# Nanobody variants against a DUF3791 domain-containing protein

The site on this DUF3791 domain-containing protein, from the FCB group, posed a mixed chemical problem. Its helices placed aromatic and aliphatic side chains among carboxylates and lysines, so a binder had to cover greasy surface without stranding charged groups away from water. All structures and binding effects described here were computed, and none was measured in a laboratory.

Target sequence: MDDKYKIPYINACIRAFAKRFSLSVKNAFLYLYRFKGVDFLNDFYSVEHLQSIDDAVDDLIVICKKNGGLLI

Starting nanobody: EVQLVESGGGLVQPGGSLTLSCAASGSVLEILAAAWYRQAPGKKRELVAGISPSNKPVYMDSVKGRFTISRDNAKNSVYLQMNSLRAEDTAVYYCAARIRDRGGNLGAYWGQGTLVTVSS

Modelled complex:
């Protein structure tokens, strides 16, 4: 049940991240994949989907920075 | 080599309070995010509260205003303050966390659970 909404949610977060940083969706995905953002969304979906998409993007910025990402 | 251990469960009367603790031990560098789940007999495990990497708390609707999640990074610990307890809060409570170990590995960890019983 939760899995059928998880992928669309992750995609929405990637698109919002791309918009925040003026990146292509492809480059946003590659950045989020490299710096463990996608893994975090997959593992922590139960918490993140209860927040706004903008709040989830804030969390992605924090997670990626802690894993070596430079986007603030 | 990383372990999460919950404590603070017990028997309490309706309207009472308990504080649950979840301590991360072993080769812990930092806790990136944490959550409390619960499972009542015959029911699916459900999210109770979470604390995001940005330190923003999140709660299921049935516990808003009664439960408070917090963390103390210096002690590698996460807490759940439970007030105004009701019979339907009876469950085994589990702590889950995303933890970076000192080897640089990021993992997902679960505790073994602590029983909370709310009964007259």
């Amino acid at each position: 049940m939760d899995d059928k909404y998880k992928i669309p949610y992750i995609n929405a977060c990637i698109r919002a991240f791309a918009k925040r940083f003026s990146l292509s969706v492809k480059n946003a995905f590659l950045y989020l994949y490299r710096f463990k953002g996608v893994d975090f969304l997959n593992d922590f979906y139960s918490v993140e989907h209860l927040q706004s998409i903008d709040d989830a993007v804030d969390d992605l910025i924090v997670i990626c920075k802690k894993n070596g990402g430079l986007l603030i | 080599e990383v372990q999460l251990v919950e404590s603070g469960g017990g028997l309490v009367q309706p309207g009472g309070s308990l504080t649950l603790s979840c301590a991360a031990s072993g080769s812990v560098l930092e806790i990136l995010a944490a959550a409390w789940y619960r499972q009542a007999p015959g029911k699916k495990r459900e999210l109770v509260a979470g604390i995001s990497p940005s330190n923003k708390p999140v709660y299921m609707d049935s516990v808003k205003g009664r439960f408070t999640i917090s963390r103390d990074n210096a002690k590698n610990s996460v807490y759940l303050q439970m007030n105004s307890l009701r019979a339907e809060d009876t469950a085994v409570y589990y702590c889950a966390a995303r933890i970076r170990d000192r080897g640089g590995n990021l993992g997902a960890y679960w505790g073994q659970g602590t029983l909370v019983t709310v009964s007259s």

Residues were numbered sequentially along each chain, not by an antibody scheme. In the starting model, the nanobody's CDR1 lay against target F44, I63 and K66, CDR2 surrounded target D59, and CDR3 reached target D43, F44 and N67. Framework residues covered target S46 and V47. Each variant was compared with the baseline, meaning the best design up to that point.

## R100T

In CDR3, R100 was hydrogen-bonded to target N67 before it was changed to threonine. Against the target, the variant was predicted to perform on par with the baseline, which stayed in place. T100 made no lasting contact, and binder R98 stopped resting against target F44. The arginine's hydrogen bond apparently brought little net benefit.

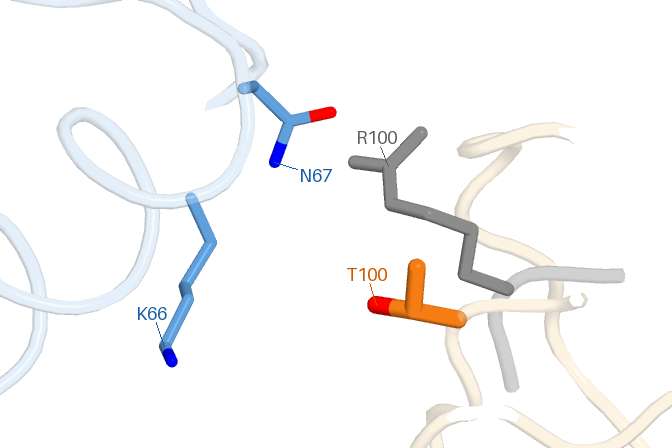
R100T beside target K66 and N67, with the old side chain in gray, the new one in orange and target residues in blue. Each close-up shows one of several predicted models, with close polar atoms joined by dashes; some don't hold up in repeat predictions, and the text doesn't count them.

## L32W

Tryptophan replaced CDR1 residue L32, which lay against target I63 and K66. This mutation tended to worsen predicted binding, so leucine stayed. W32 kept both neighbors and also reached target N67. The contacts alone did not explain the loss, although the rigid indole may have been an awkward fit.

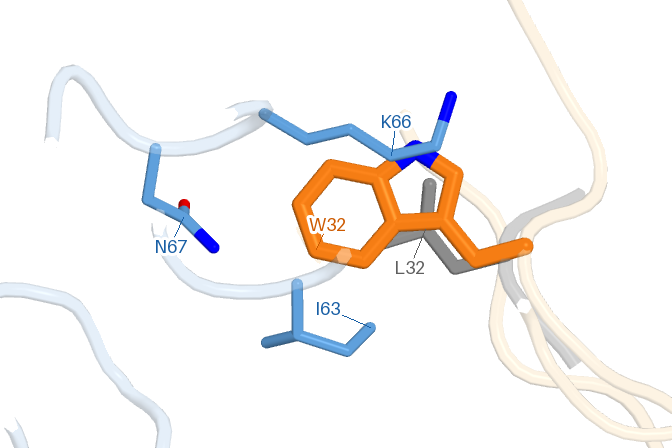
L32W with target I63, K66 and N67.

## V58L

V58 in CDR2, nestled among target V47, L50 and Q51, was lengthened to leucine. Predicted affinity diminished versus the baseline, and valine was kept. L58 held on to target V47 and Q51, while target L50 met binder M60 instead. Binder K56 also lost its salt bridge to target D58, suggesting that the longer side chain had nudged the loop.

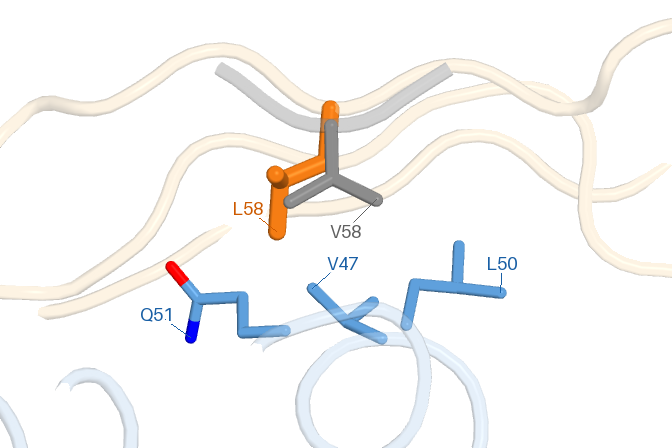
V58L with target V47, L50 and Q51.

## P53I

P53 in CDR2 sat against target F40, D59, V62 and I63 and was exchanged for isoleucine. For P53I, modelled binding was far lower, and the mutation was dropped. The nanobody could not be placed reliably on the target. Proline's compact ring may have suited this largely hydrophobic patch while also restraining the loop's backbone.

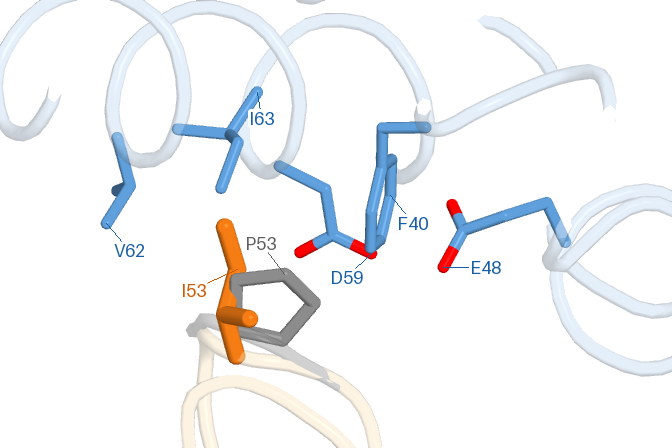
P53I with target F40, E48, D59, V62 and I63.

## S52T

The neighboring binder residue, S52, donated a hydrogen bond to target D59 and was changed to threonine. This variant performed far better in the predictions and became the baseline. T52 preserved the hydrogen bond and added close packing against D59. The extra methyl group probably filled a little space or steadied the hydroxyl's orientation.

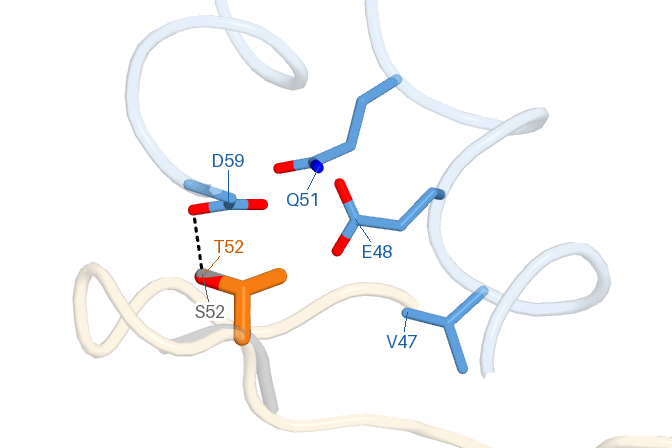
S52T with target V47, E48, Q51 and D59.

## L32I

On the T52 background, isoleucine replaced binder L32, the neighbor of target I63 and K66. The swap tended to leave computed binding alone and was not carried forward. I32 touched only K66, and binder E30 no longer packed against that lysine. Reaching I63 from this position seemed dispensable.

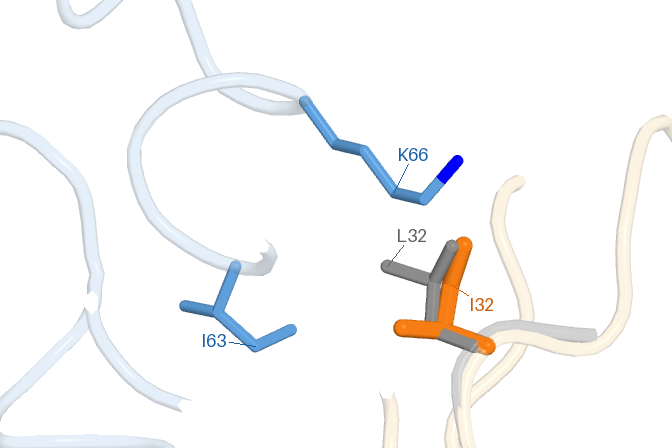
L32I with target I63 and K66.

## P53R

Arginine was put in place of binder P53, against target F40, D59, V62 and I63. Predicted affinity fell far below the baseline, so proline remained. No dependable arrangement of the complex emerged. Although D59 offered a possible charge partner, a long, charged side chain was probably hard to accommodate where the small ring had been.

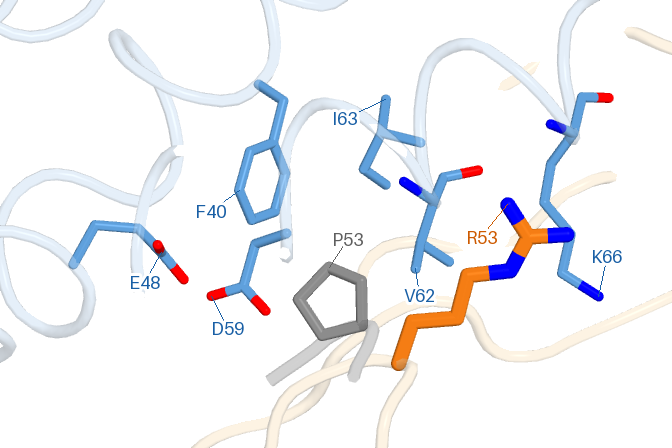
P53R laid onto the earlier design's pose, with target F40, E48, D59, V62, I63 and K66.

## S54K

S54 in CDR2, which made both backbone and side-chain hydrogen bonds to target D59, became lysine. For S54K, predicted binding was steady, and the baseline kept serine. K54 retained the backbone bond and lay along target D58, D59 and V62. That packing, on an acidic stretch of helix, may have made up for the missing hydroxyl.

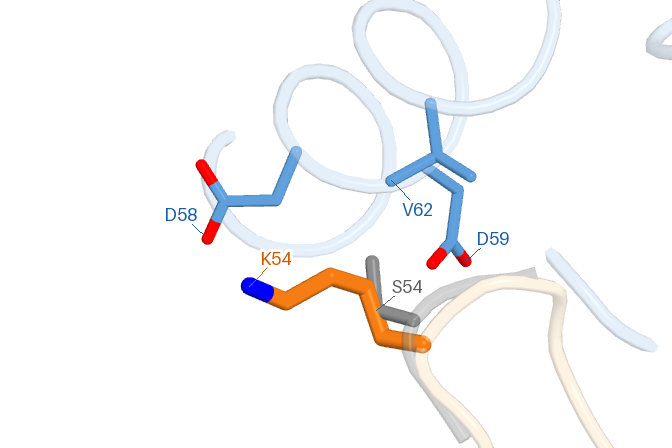
S54K with target D58, D59 and V62.

## L32V

Binder L32, in contact with target I63 and K66, was shortened to valine. The variant was predicted to perform about as well as the baseline and was not adopted. V32 kept K66 but not I63, while binder M60 picked up target L50. As with isoleucine, a modest aliphatic group against the lysine appeared sufficient.

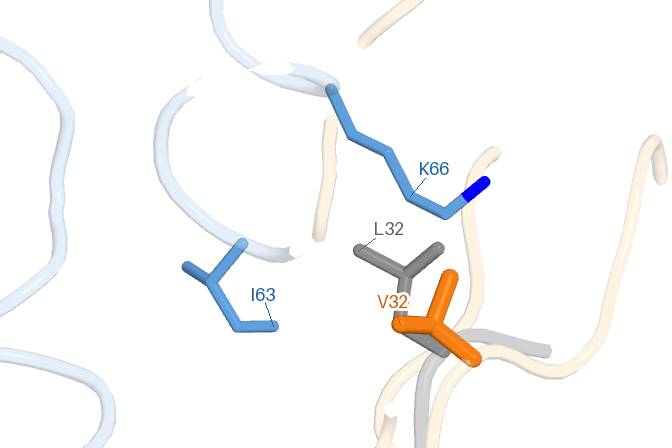
L32V with target I63 and K66.

## P53L

Leucine took the place of binder P53 on the patch formed by target F40, D59, V62 and I63. It worsened predicted binding greatly and was discarded. The modelled complex was too uncertain for contacts to be read. Taken with isoleucine, this suggested that hydrophobicity could not substitute for proline's shape.

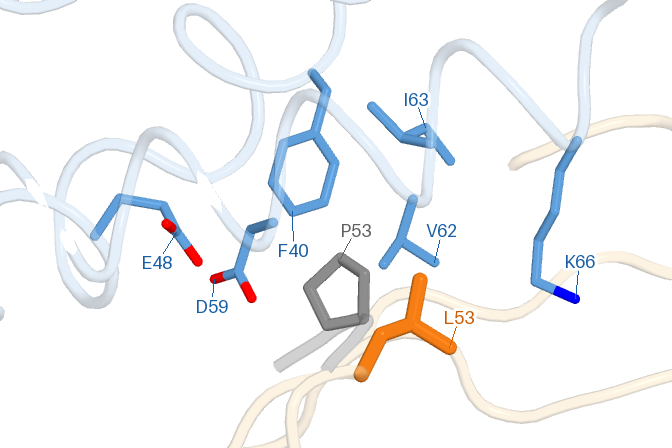
P53L with target F40, E48, D59, V62, I63 and K66.

## P53V

Valine, closer to proline in size, replaced binder P53 against target F40, D59, V62 and I63. Computed affinity was greatly diminished, and the baseline stood. V53 still met F40, D59 and V62, but missed I63. Binder S54 lost its backbone bond to D59, and packing disappeared between binder E30 and target K66 and between binder A35 and target F44. Such scattered losses suggested that proline helped seat the whole binding face.

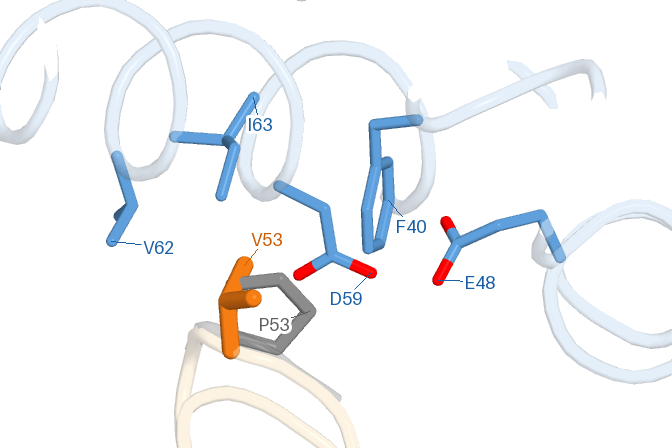
P53V with target F40, E48, D59, V62 and I63.

## G50I

G50 in CDR2 only grazed target V47 and was mutated to isoleucine. For G50I, predicted binding was much lower, so glycine stayed. With no trustworthy bound structure, the cause was uncertain. There may have been no room for a branched side chain so close to the target helix.

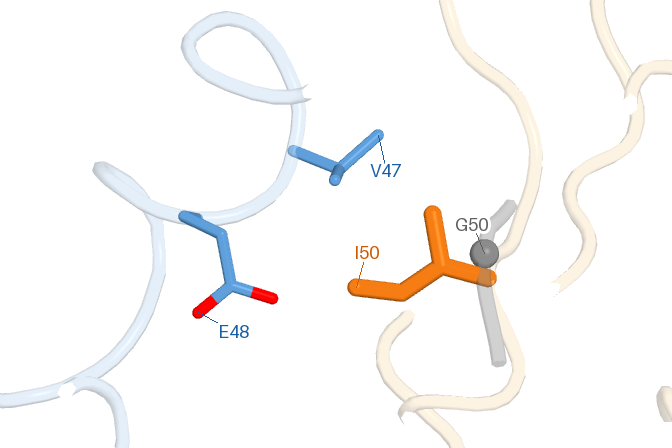
G50I with target V47 and E48.

## R100L

Leucine replaced binder R100, which in this baseline rested against target N67 and hydrogen-bonded to both N67 and the backbone of target K66. The variant performed better in the predictions, and L100 was carried forward with T52. The leucine merely brushed K66, and binder E30 lost its packing there, so the contacts did not explain the gain. Shedding arginine's desolvation cost might have helped, but threonine had brought no benefit on the starting background, so removing the charge was probably not the whole story.

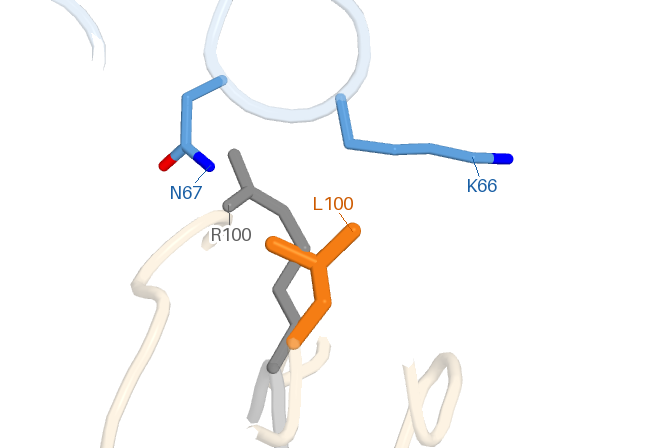
R100L with target K66 and N67.

## L106Q

Further along CDR3, L106 leaned on target I63 and N67 and was changed to glutamine. This mutation tended to improve modelled binding and joined the baseline. Q106 hydrogen-bonded to the backbone of I63. Binder R98 gained a hydrogen bond to the backbone of target K36, a salt bridge with target D39 and packing against I63, while binder A35 lost contact with target F44. The benefit may have come from the amide's own bond, the rearranged arginine, or both.

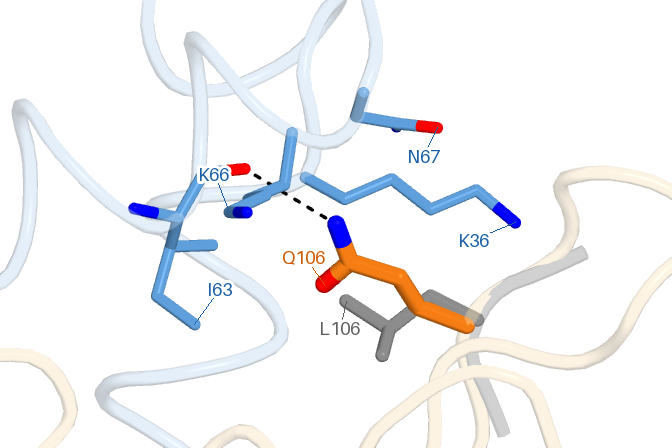
L106Q with target K36, I63, K66 and N67.

## P57T

P57 in CDR2 had no persistent contact with the target and was replaced by threonine. Predicted affinity was retained, and the baseline was left unchanged. T57 did not engage the target either. Unlike the proline at binder position 53, this one seemed unnecessary for holding the interface together.

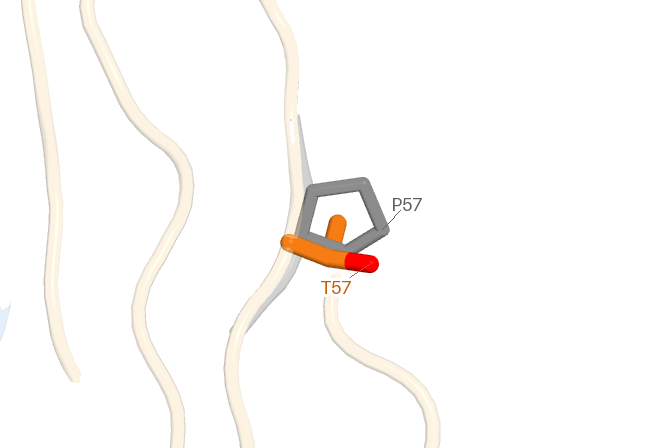
P57T, with no target residue close enough to be drawn.

## T52H

Histidine replaced binder T52, which by now made only glancing contact with target V47, E48, Q51 and D59. For T52H, computed binding was lower, and threonine was kept. H52 pressed against V47, E48 and Q51 and hydrogen-bonded to E48, Q51 and D59, while binder A33 gained target F40. However, binder S54 lost its side-chain bond to D59, and binder V58 came away from V47 and Q51. The larger ring probably made its contacts at its neighbors' expense.

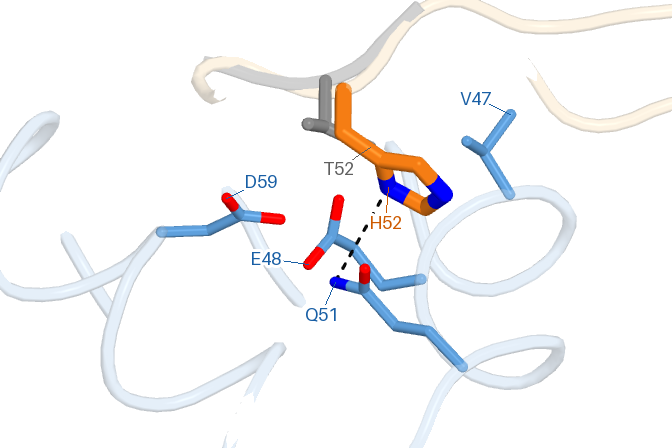
T52H with target V47, E48, Q51 and D59.

## The resulting design and what the target favored

The best design combined S52T, R100L and L106Q and was predicted to bind far better than the start, with a confidently modelled interface.

Final nanobody: EVQLVESGGGLVQPGGSLTLSCAASGSVLEILAAAWYRQAPGKKRELVAGITPSNKPVYMDSVKGRFTISRDNAKNSVYLQMNSLRAEDTAVYYCAARILDRGGNQGAYWGQGTLVTVSS

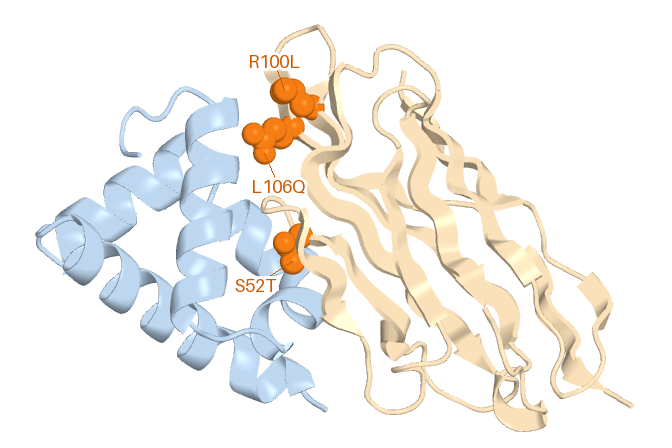
The whole final complex, with the target in pale blue, the binder in pale orange and the side chains changed by S52T, R100L and L106Q as orange spheres.

The predictions favored a compact CDR2 at the heart of the interface. Binder position 53 needed proline against target F40, D59, V62 and I63, and position 52 did best with threonine, even though its own contacts ended up slight. Glycine was preferred to isoleucine at 50, and valine to leucine at 58. Position 54 accepted serine or lysine, both of which kept the backbone bond to target D59.

Around that core, the models favored a medium-sized aliphatic residue at binder position 32 beside target K66, leucine over arginine at 100, and a glutamine at 106 that could bond to the target backbone. Binder E30, K56 and R98 paired with target K66, D55 and D39, respectively, while binder A33, Y37 and L47 covered target F44, S46 and V47, though none of these was tested by mutation.

What the predictions disfavored was replacing P53 or adding much bulk at binder positions 32, 50 and 52, and even the step to leucine at 58. Extra contacts from a larger side chain were a poor guide to predicted affinity, particularly when its neighbors lost theirs.